Q: The target is an HNH domain-containing protein from Betaproteobacteria: MTPEQFVKQFRWSLETFQVAREAQFRCVYCGHSFFDSVDAWTQFNVDHLRPGSAGERDERAENKVAACWTCNKLKSNFDPGEGVAEANRDDLIGIAKEFIEKARQVRNAKVVAMREASRKLI

The starting nanobody, numbered sequentially like the target, is: QVQLQESGGGLVQPGGSLRLSCAASGFDLSDYFMRWYRQAPGEEREFVAFINSTGSIKNYADSVKGRFTISRDNGKNTLYLQMNSLKPEDTAVYFCVAKFVDSDDSWGQGTQVTVSS

Structure prediction before any mutation:
């Protein structure tokens, strides 16, 4: 099946397909496959590696990665290349992975604390 | 309480070297991204250097690339900035910054670097 046949059959844009294909249809941050389940597929998103301000984002392909909504939310507006005019793409992905892992740990601690507090609600 | 304390600033001639230190207390430096920023009088704070938690990734502003080296010693809970080939335009207060998720960044009080003949 050609890329053109794939995007036509499954109603993808060619740009989105190329971003996802480069990531082997996995989240570049957590590695989970978007094809593992409906829940995994629902998570698919295109993340801007350097988020920029509204209307001034770098829309070039090198600034785009496939990421799940959970990792995208944990990354938030974090710019892994802050202050650097030109940065290595793989380094930016690695920095973002580290930020996301730390953010996940912080959020898990909050969830645990909320669960414990919820058991004491009157 | 999270605290960062910079040291090692001073007066140096052009072409000279200084090594700045940033001692962290109240948190484990090894868990965090660290940055150096600087601010000259009447100017905005300017990014200088970045280091990831392990030290495997380092980034620099173009103005300091090749002259400055960021490093960390997680065992001493300390961040460093080695500054070589100093120029008058490097004159500024230098701050270390710890990046936190879900909260404001933590900034040190700064250390003055003055490059003058």
């Amino acid at each position: 099946m050609t890329p053109e046949q794939f995007v036509k059959q499954f109603r993808w844009s060619l740009e989105t397909f190329q971003v996802a294909r480069e990531a082997q249809f996995r989240c570049v941050y957590c590695g989970h496959s978007f094809f593992d389940s409906v829940d995994a597929w629902t998570q698919f998103n295109v993340d801007h590696l350097r988020p920029g301000s509204a209307g001034e984002r770098d829309e070039r392909a090198e600034n785009k990665v496939a990421a799940c909504w959970t990792c995208n939310k944990l990354k938030s507006n974090f710019d892994p290349g802050e202050g650097v005019a030109e940065a290595n793409r793989d380094d930016l992905i690695g920095i973002a992975k580290e930020f996301i892992e730390k953010a996940r740990q912080v959020r898990n601690a909050k969830v645990v604390a909320m669960r414990e507090a919820s058991r004491k609600l009157i | 309480q999270v605290q960062l304390q910079e040291s090692g600033g001073g007066l140096v001639q052009p072409g000279g070297s200084l090594r700045l230190s940033c001692a962290a207390s109240g948190f484990d430096l090894s868990d965090y991204f660290m940055r150096w920023y600087r601010q000259a009088p009447g100017e905005e704070r300017e990014f200088v250097a970045f280091i990831n938690s392990t030290g495997s990734i380092k980034n620099y502003a173009d103005s300091v690339k090749g002259r400055f080296t960021i490093s960390r010693d997680n065992g001493k809970n300390t961040l460093y900035l080695q500054m070589n080939s100093l120029k008058p335009e490097d004159t500024a207060v230098y701050f270390c910054v710890a990046k936190f998720v879900d909260s404001d960044d933590s900034w040190g009080q700064g250390t003055q670097v003055t490059v003058s003949s």

A: All structures and binding effects here are model predictions, and experiments might show something different.

Q: What happens if the nanobody's aspartate 31 goes to serine, phenylalanine 33 to tyrosine and serine 53 to aspartate?

A: This mutant is predicted to bind far worse, with no reliable pose. In the parent, Asp31 grazes target Lys102, Phe33 rests against target Phe78, Ile95, Glu98 and Phe99, and Ser53 hydrogen-bonds to that glutamate. An aspartate there might repel it.

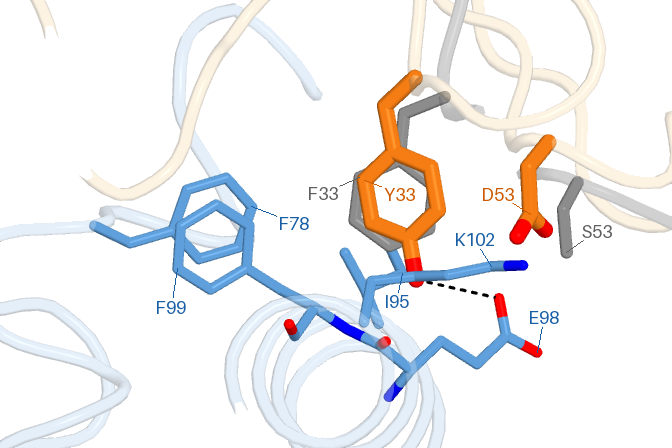
Phenylalanine 33 to tyrosine and serine 53 to aspartate near target Ile95, Glu98 and Phe99, with old side chains gray, new ones orange and the target blue. Here and below, any dashes link polar atoms that lie close in one sampled model; the text goes by what most predictions agree on, which may be fewer bonds.

Q: And phenylalanine 33 to tyrosine with serine 53 to histidine?

A: Predicted binding is again far worse, and the pose is uncertain. Both mutants share Tyr33, whose hydroxyl may suit the largely greasy patch poorly, but both also replace Ser53.

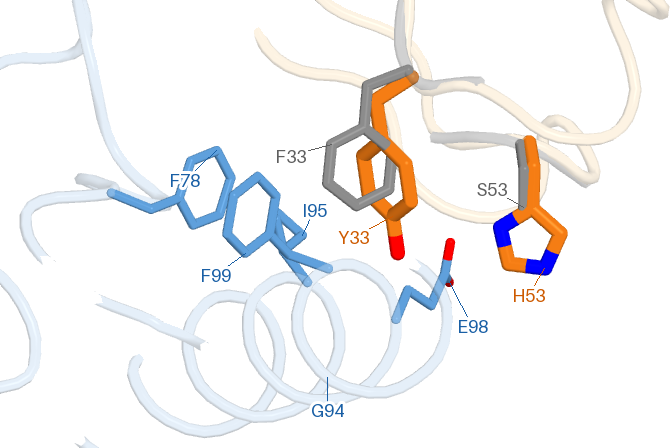
Phenylalanine 33 to tyrosine and serine 53 to histidine, laid onto the parent's pose near target Ile95, Glu98 and Phe99.

Q: What about phenylalanine 50 to leucine and asparagine 59 to isoleucine?

A: The pair is predicted to bind better and becomes the parent. Leu50 keeps the contact with target Ile95. Ile59 lies against target Val84 as asparagine did, plausibly a better hydrophobic match, though the swaps aren't separated.

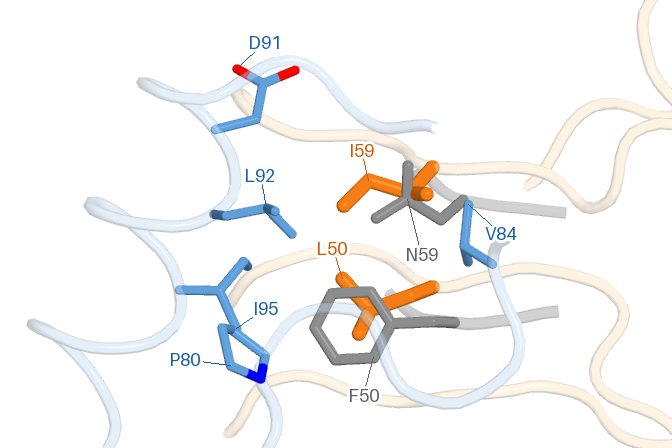
Asparagine 59 to isoleucine and phenylalanine 50 to leucine beside target Val84 and Ile95.

Q: Suppose leucine 50 returns to phenylalanine, with serine 53 to proline and threonine 54 to serine?

A: The model predicts better binding, so all three carry forward. Phe50 still meets target Ile95. Pro53 gives up serine's hydrogen bonds to target Glu98 and leans on that residue and target Lys102. Ser54 takes over, bonding to the glutamate through backbone and side chain, where threonine had no steady contact.

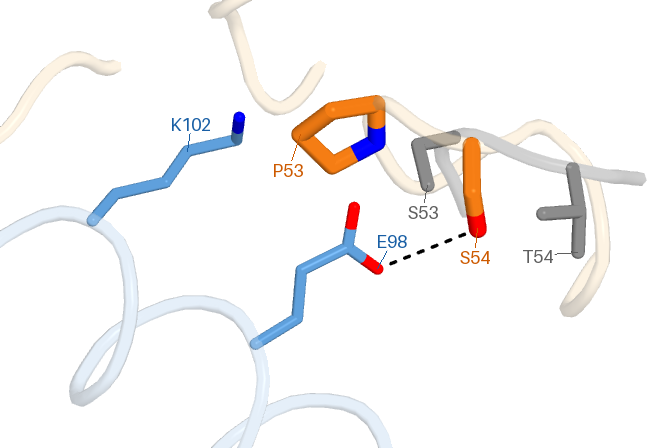
Serine 53 to proline and threonine 54 to serine near target Glu98 and Lys102.

Q: How about aspartate 31 to glutamate, isoleucine 57 to arginine and valine 101 to leucine?

A: Far worse binding is predicted, without a dependable pose. The parent's Asp31 pairs with target Lys102, Ile57 covers target Asp91, Gly94 and Ile95, and Val101 nestles against target Phe99, Lys102 and Ala103. Bulkier replacements may not fit, but the culprit is unclear.

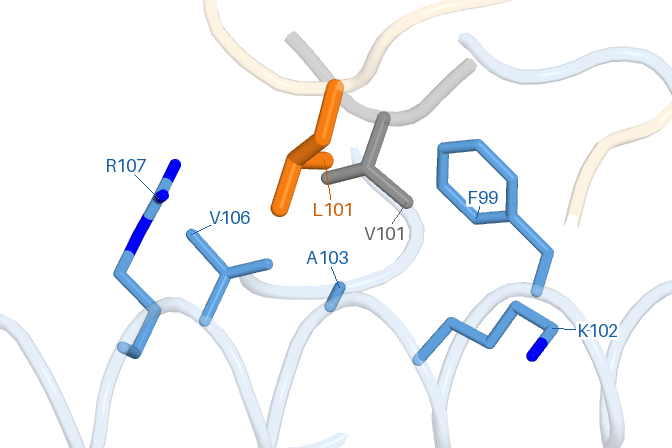
Valine 101 to leucine near target Phe99, Lys102 and Ala103.

Q: Arginine 35 to glutamate, phenylalanine 50 to leucine and aspartate 102 to serine?

A: This one is expected to bind far worse, and no convincing pose emerges. Arg35 had bonded to the backbone of target Glu82, and Asp102 had a salt bridge to target Arg107. Leu50 was tolerated earlier, so I suspect the charge changes, especially placing one glutamate near another.

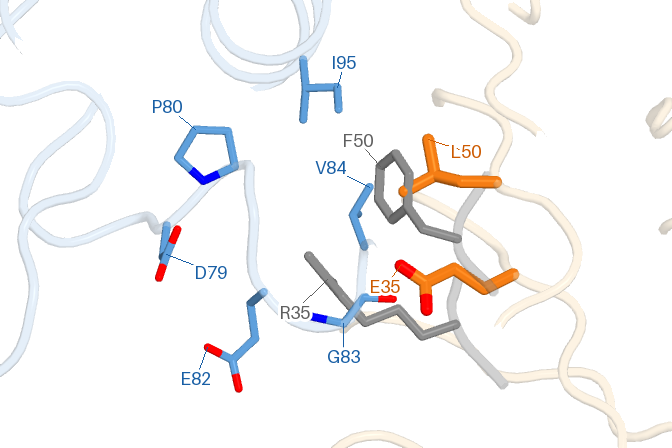
Arginine 35 to glutamate and phenylalanine 50 to leucine near target Glu82 and Ile95.

Q: What do asparagine 52 to threonine and isoleucine 57 to phenylalanine do?

A: They improve predicted binding, giving a new parent. Thr52 retains the hydrogen bond to target Glu98 and adds packing against it and target Ile95. Phe57 covers target Asp91, Gly94 and Ile95 like isoleucine, and its flat ring may suit the opening left by glycine. The nanobody's Arg35 also regains a salt bridge to target Glu82.

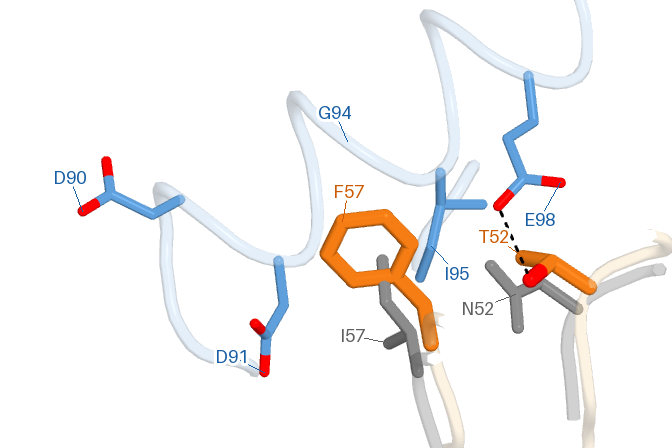
Isoleucine 57 to phenylalanine and asparagine 52 to threonine along target Asp91, Gly94, Ile95 and Glu98.

Q: Proline 53 to tyrosine, serine 54 to asparagine and phenylalanine 100 to leucine?

A: Together they are predicted to bind far worse. Tyr53 touches target Glu98 as well as Lys102, but Asn54 loses serine's hydrogen bonds to that glutamate, and Leu100 lets go of target Val106. Either loss could matter.

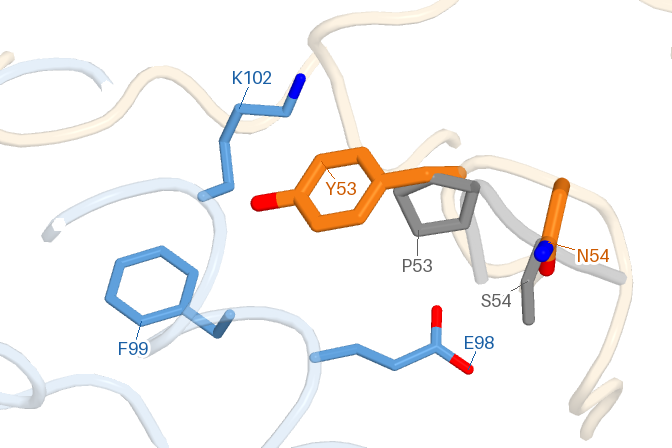
Proline 53 to tyrosine and serine 54 to asparagine near target Glu98 and Lys102.

Q: What if phenylalanine 33 goes to isoleucine and serine 54 to tyrosine?

A: Binding is predicted to be much worse. Tyr54 keeps the backbone bond to target Glu98, loses the side-chain one, and reaches target Glu101 and Lys102. Ile33 abandons target Glu98 and Phe99 for Phe78. The new contacts apparently can't repay the lost ones.

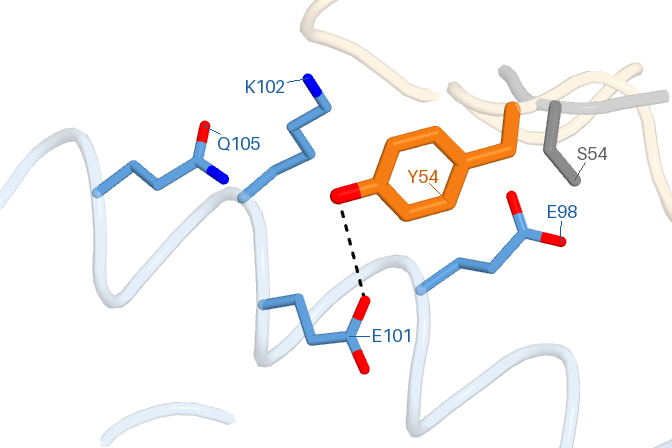
Serine 54 to tyrosine near target Glu98, Glu101 and Lys102.

Q: Threonine 52 to valine, serine 54 to asparagine and isoleucine 59 to leucine?

A: The prediction is worse binding. Val52 packs like threonine but has no hydroxyl for target Glu98, and Asn54 loses the backbone bond to it. Leu59 keeps target Val84 and Ile95 and adds Gly81, so the missing hydrogen bonds seem the likelier cause.

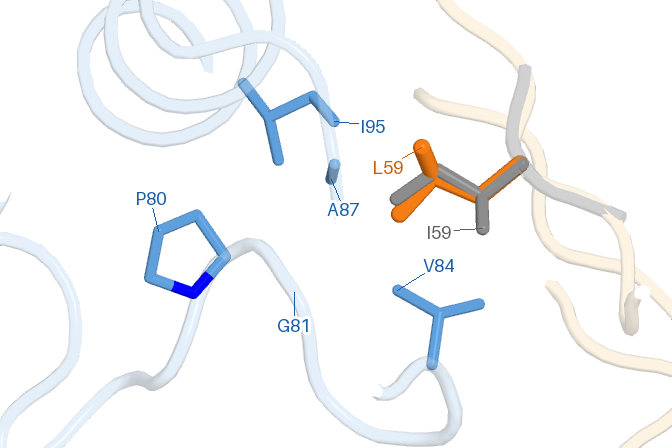
Isoleucine 59 to leucine near target Gly81, Val84 and Ile95.

Q: And leucine 29 to phenylalanine with glycine 55 to serine?

A: Predicted binding is about the same, so the parent stays. Neither position steadily touches the target before or after.

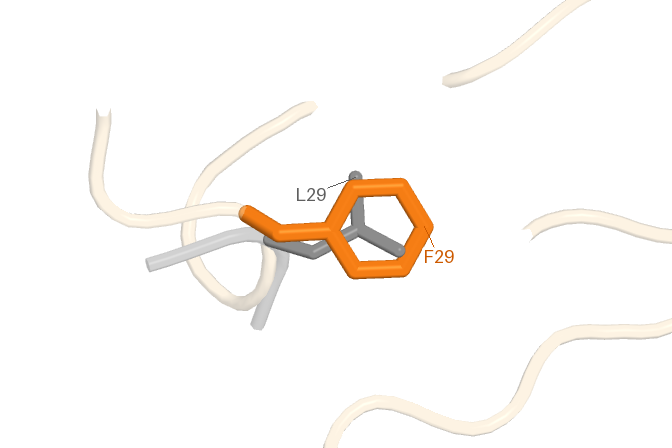
Leucine 29 to phenylalanine, with no target residue close enough to draw.

Q: Aspartate 28 to serine and aspartate 102 to glutamate?

A: These leave predicted binding essentially unchanged and aren't kept. Position 28 makes no steady contact either way. The longer Glu102 forms salt bridges with target Arg107 and Lys110, where aspartate only brushed Val106 and Arg107. Such pairs may gain little if exposed to water.

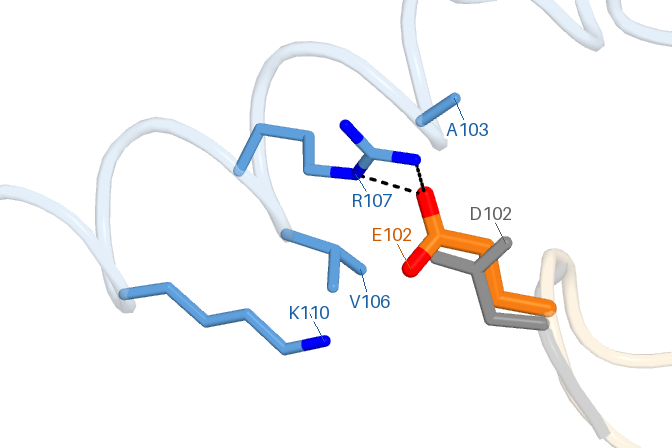
Aspartate 102 to glutamate near target Arg107 and Lys110.

Q: What comes of serine 56 to proline and valine 101 to isoleucine?

A: The mutant is predicted to bind far worse. The contacts don't explain it: position 56 still skims target Glu98, and position 101 still meets target Phe99, Lys102 and Ala103. Proline might strain the loop, or isoleucine might crowd its site.

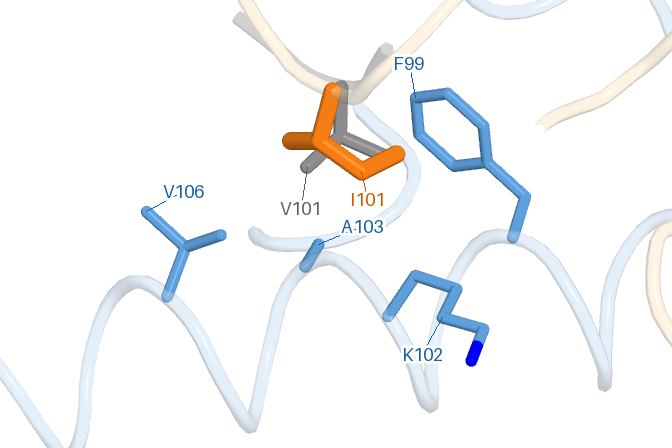
Valine 101 to isoleucine against target Phe99, Lys102 and Ala103.

Q: Valine 101 to proline, with aspartate 102 to glutamate?

A: Little changes in predicted binding, and the parent remains. Pro101 keeps valine's three target partners, suggesting that another compact nonpolar residue fits. Glu102 again pairs with target Arg107 without evident benefit.

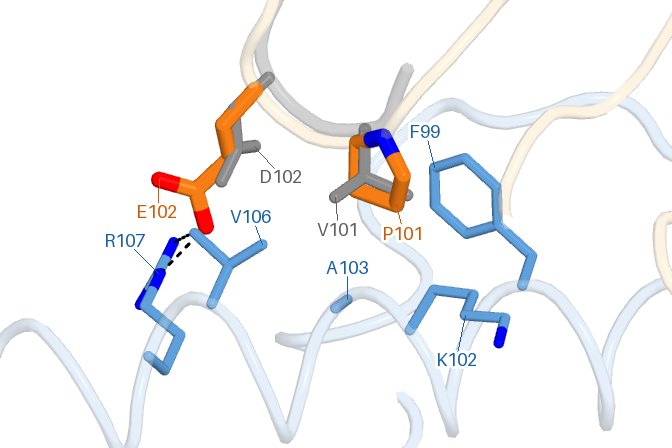
Valine 101 to proline and aspartate 102 to glutamate near target Phe99, Ala103 and Arg107.

Q: Phenylalanine 33 to leucine, phenylalanine 50 to tyrosine and valine 101 to glutamate?

A: The model expects far worse binding. Leu33 leaves target Glu98 and Phe99 for Phe78, as isoleucine did. Glu101 keeps valine's neighbours but brings a charge against target Phe99 and Ala103, probably at a cost. Tyr50 stays on target Ile95 and adds a hydrogen bond to the backbone of target Pro80.

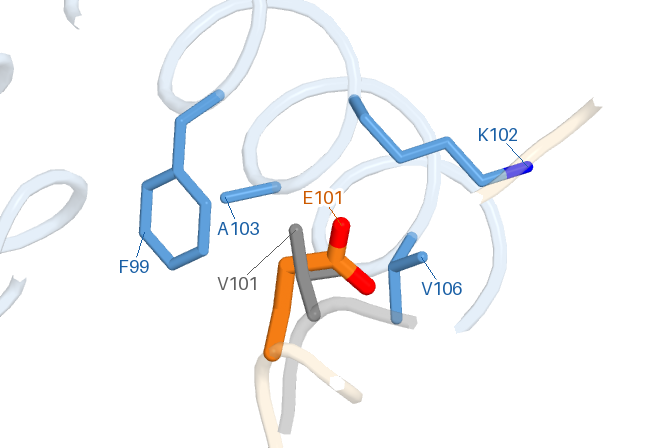
Valine 101 to glutamate near target Phe99, Lys102 and Ala103.

Q: How do serine 54 to alanine and phenylalanine 57 to histidine fare?

A: They are predicted to bind worse. Ala54 holds target Glu98 only through its backbone. His57 keeps phenylalanine's contacts and, along with the nanobody's Ser56, bonds to that glutamate. These bonds may be poor substitutes for Ser54's hydroxyl, or the more polar ring may suit target Ile95 less.

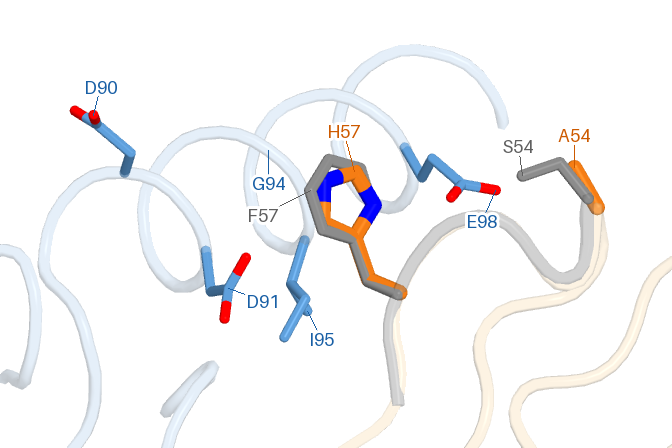
Phenylalanine 57 to histidine and serine 54 to alanine near target Gly94, Ile95 and Glu98.

Q: Phenylalanine 50 to valine and serine 56 to asparagine?

A: Worse binding is predicted. Val50 appears too short to reach target Ile95, which phenylalanine, leucine and tyrosine all touch. Asn56, like serine, only grazes target Glu98.

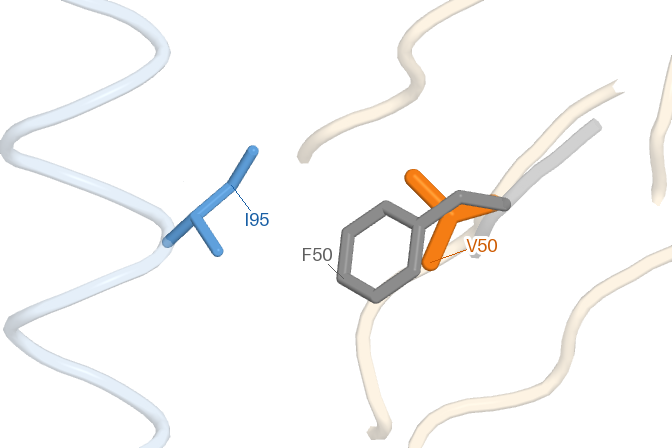
Phenylalanine 50 to valine beside target Ile95.

Q: Which design comes out best overall?

A: The current parent, which carries Thr52, Pro53, Ser54, Phe57 and Ile59. It has a confidently modelled interface and is predicted to bind far better than the start: QVQLQESGGGLVQPGGSLRLSCAASGFDLSDYFMRWYRQAPGEEREFVAFITPSGSFKIYADSVKGRFTISRDNGKNTLYLQMNSLKPEDTAVYFCVAKFVDSDDSWGQGTQVTVSS

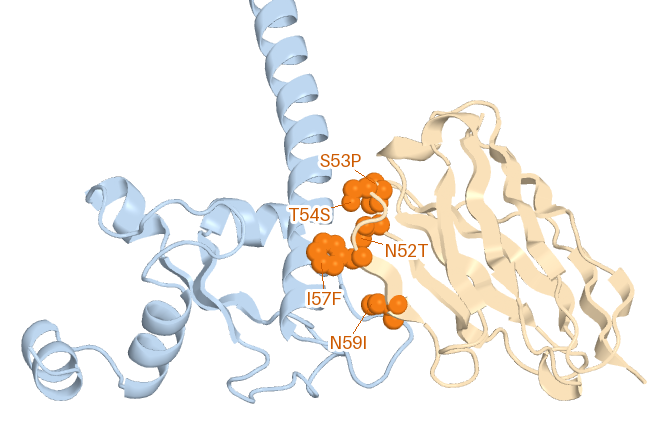
The final complex, with the target pale blue, the nanobody pale orange and side chains that differ from the start as orange spheres.

Q: What does this target want from a binder?

A: The predictions favor hydrophobic cover over target Val84 and Ile95, supplied by the nanobody's Phe47, Phe50, Phe57 and Ile59, and small hydroxyl side chains at 52 and 54 to hydrogen-bond with target Glu98. They also favor Phe33 and a compact nonpolar residue at 101 against target Phe99, with Phe100 on target Val106. Arg35 complements target Glu82, while Asp31 and Pro53 meet target Lys102.

Since swaps come in groups, individual blame is tentative. Still, the predictions argue against replacing Phe33, reversing the charge at 35, shrinking 50 to valine, removing the hydroxyls at 52 and 54, or putting larger or charged residues at 53 and 101. Extra salt bridges from position 102 bring no predicted gain.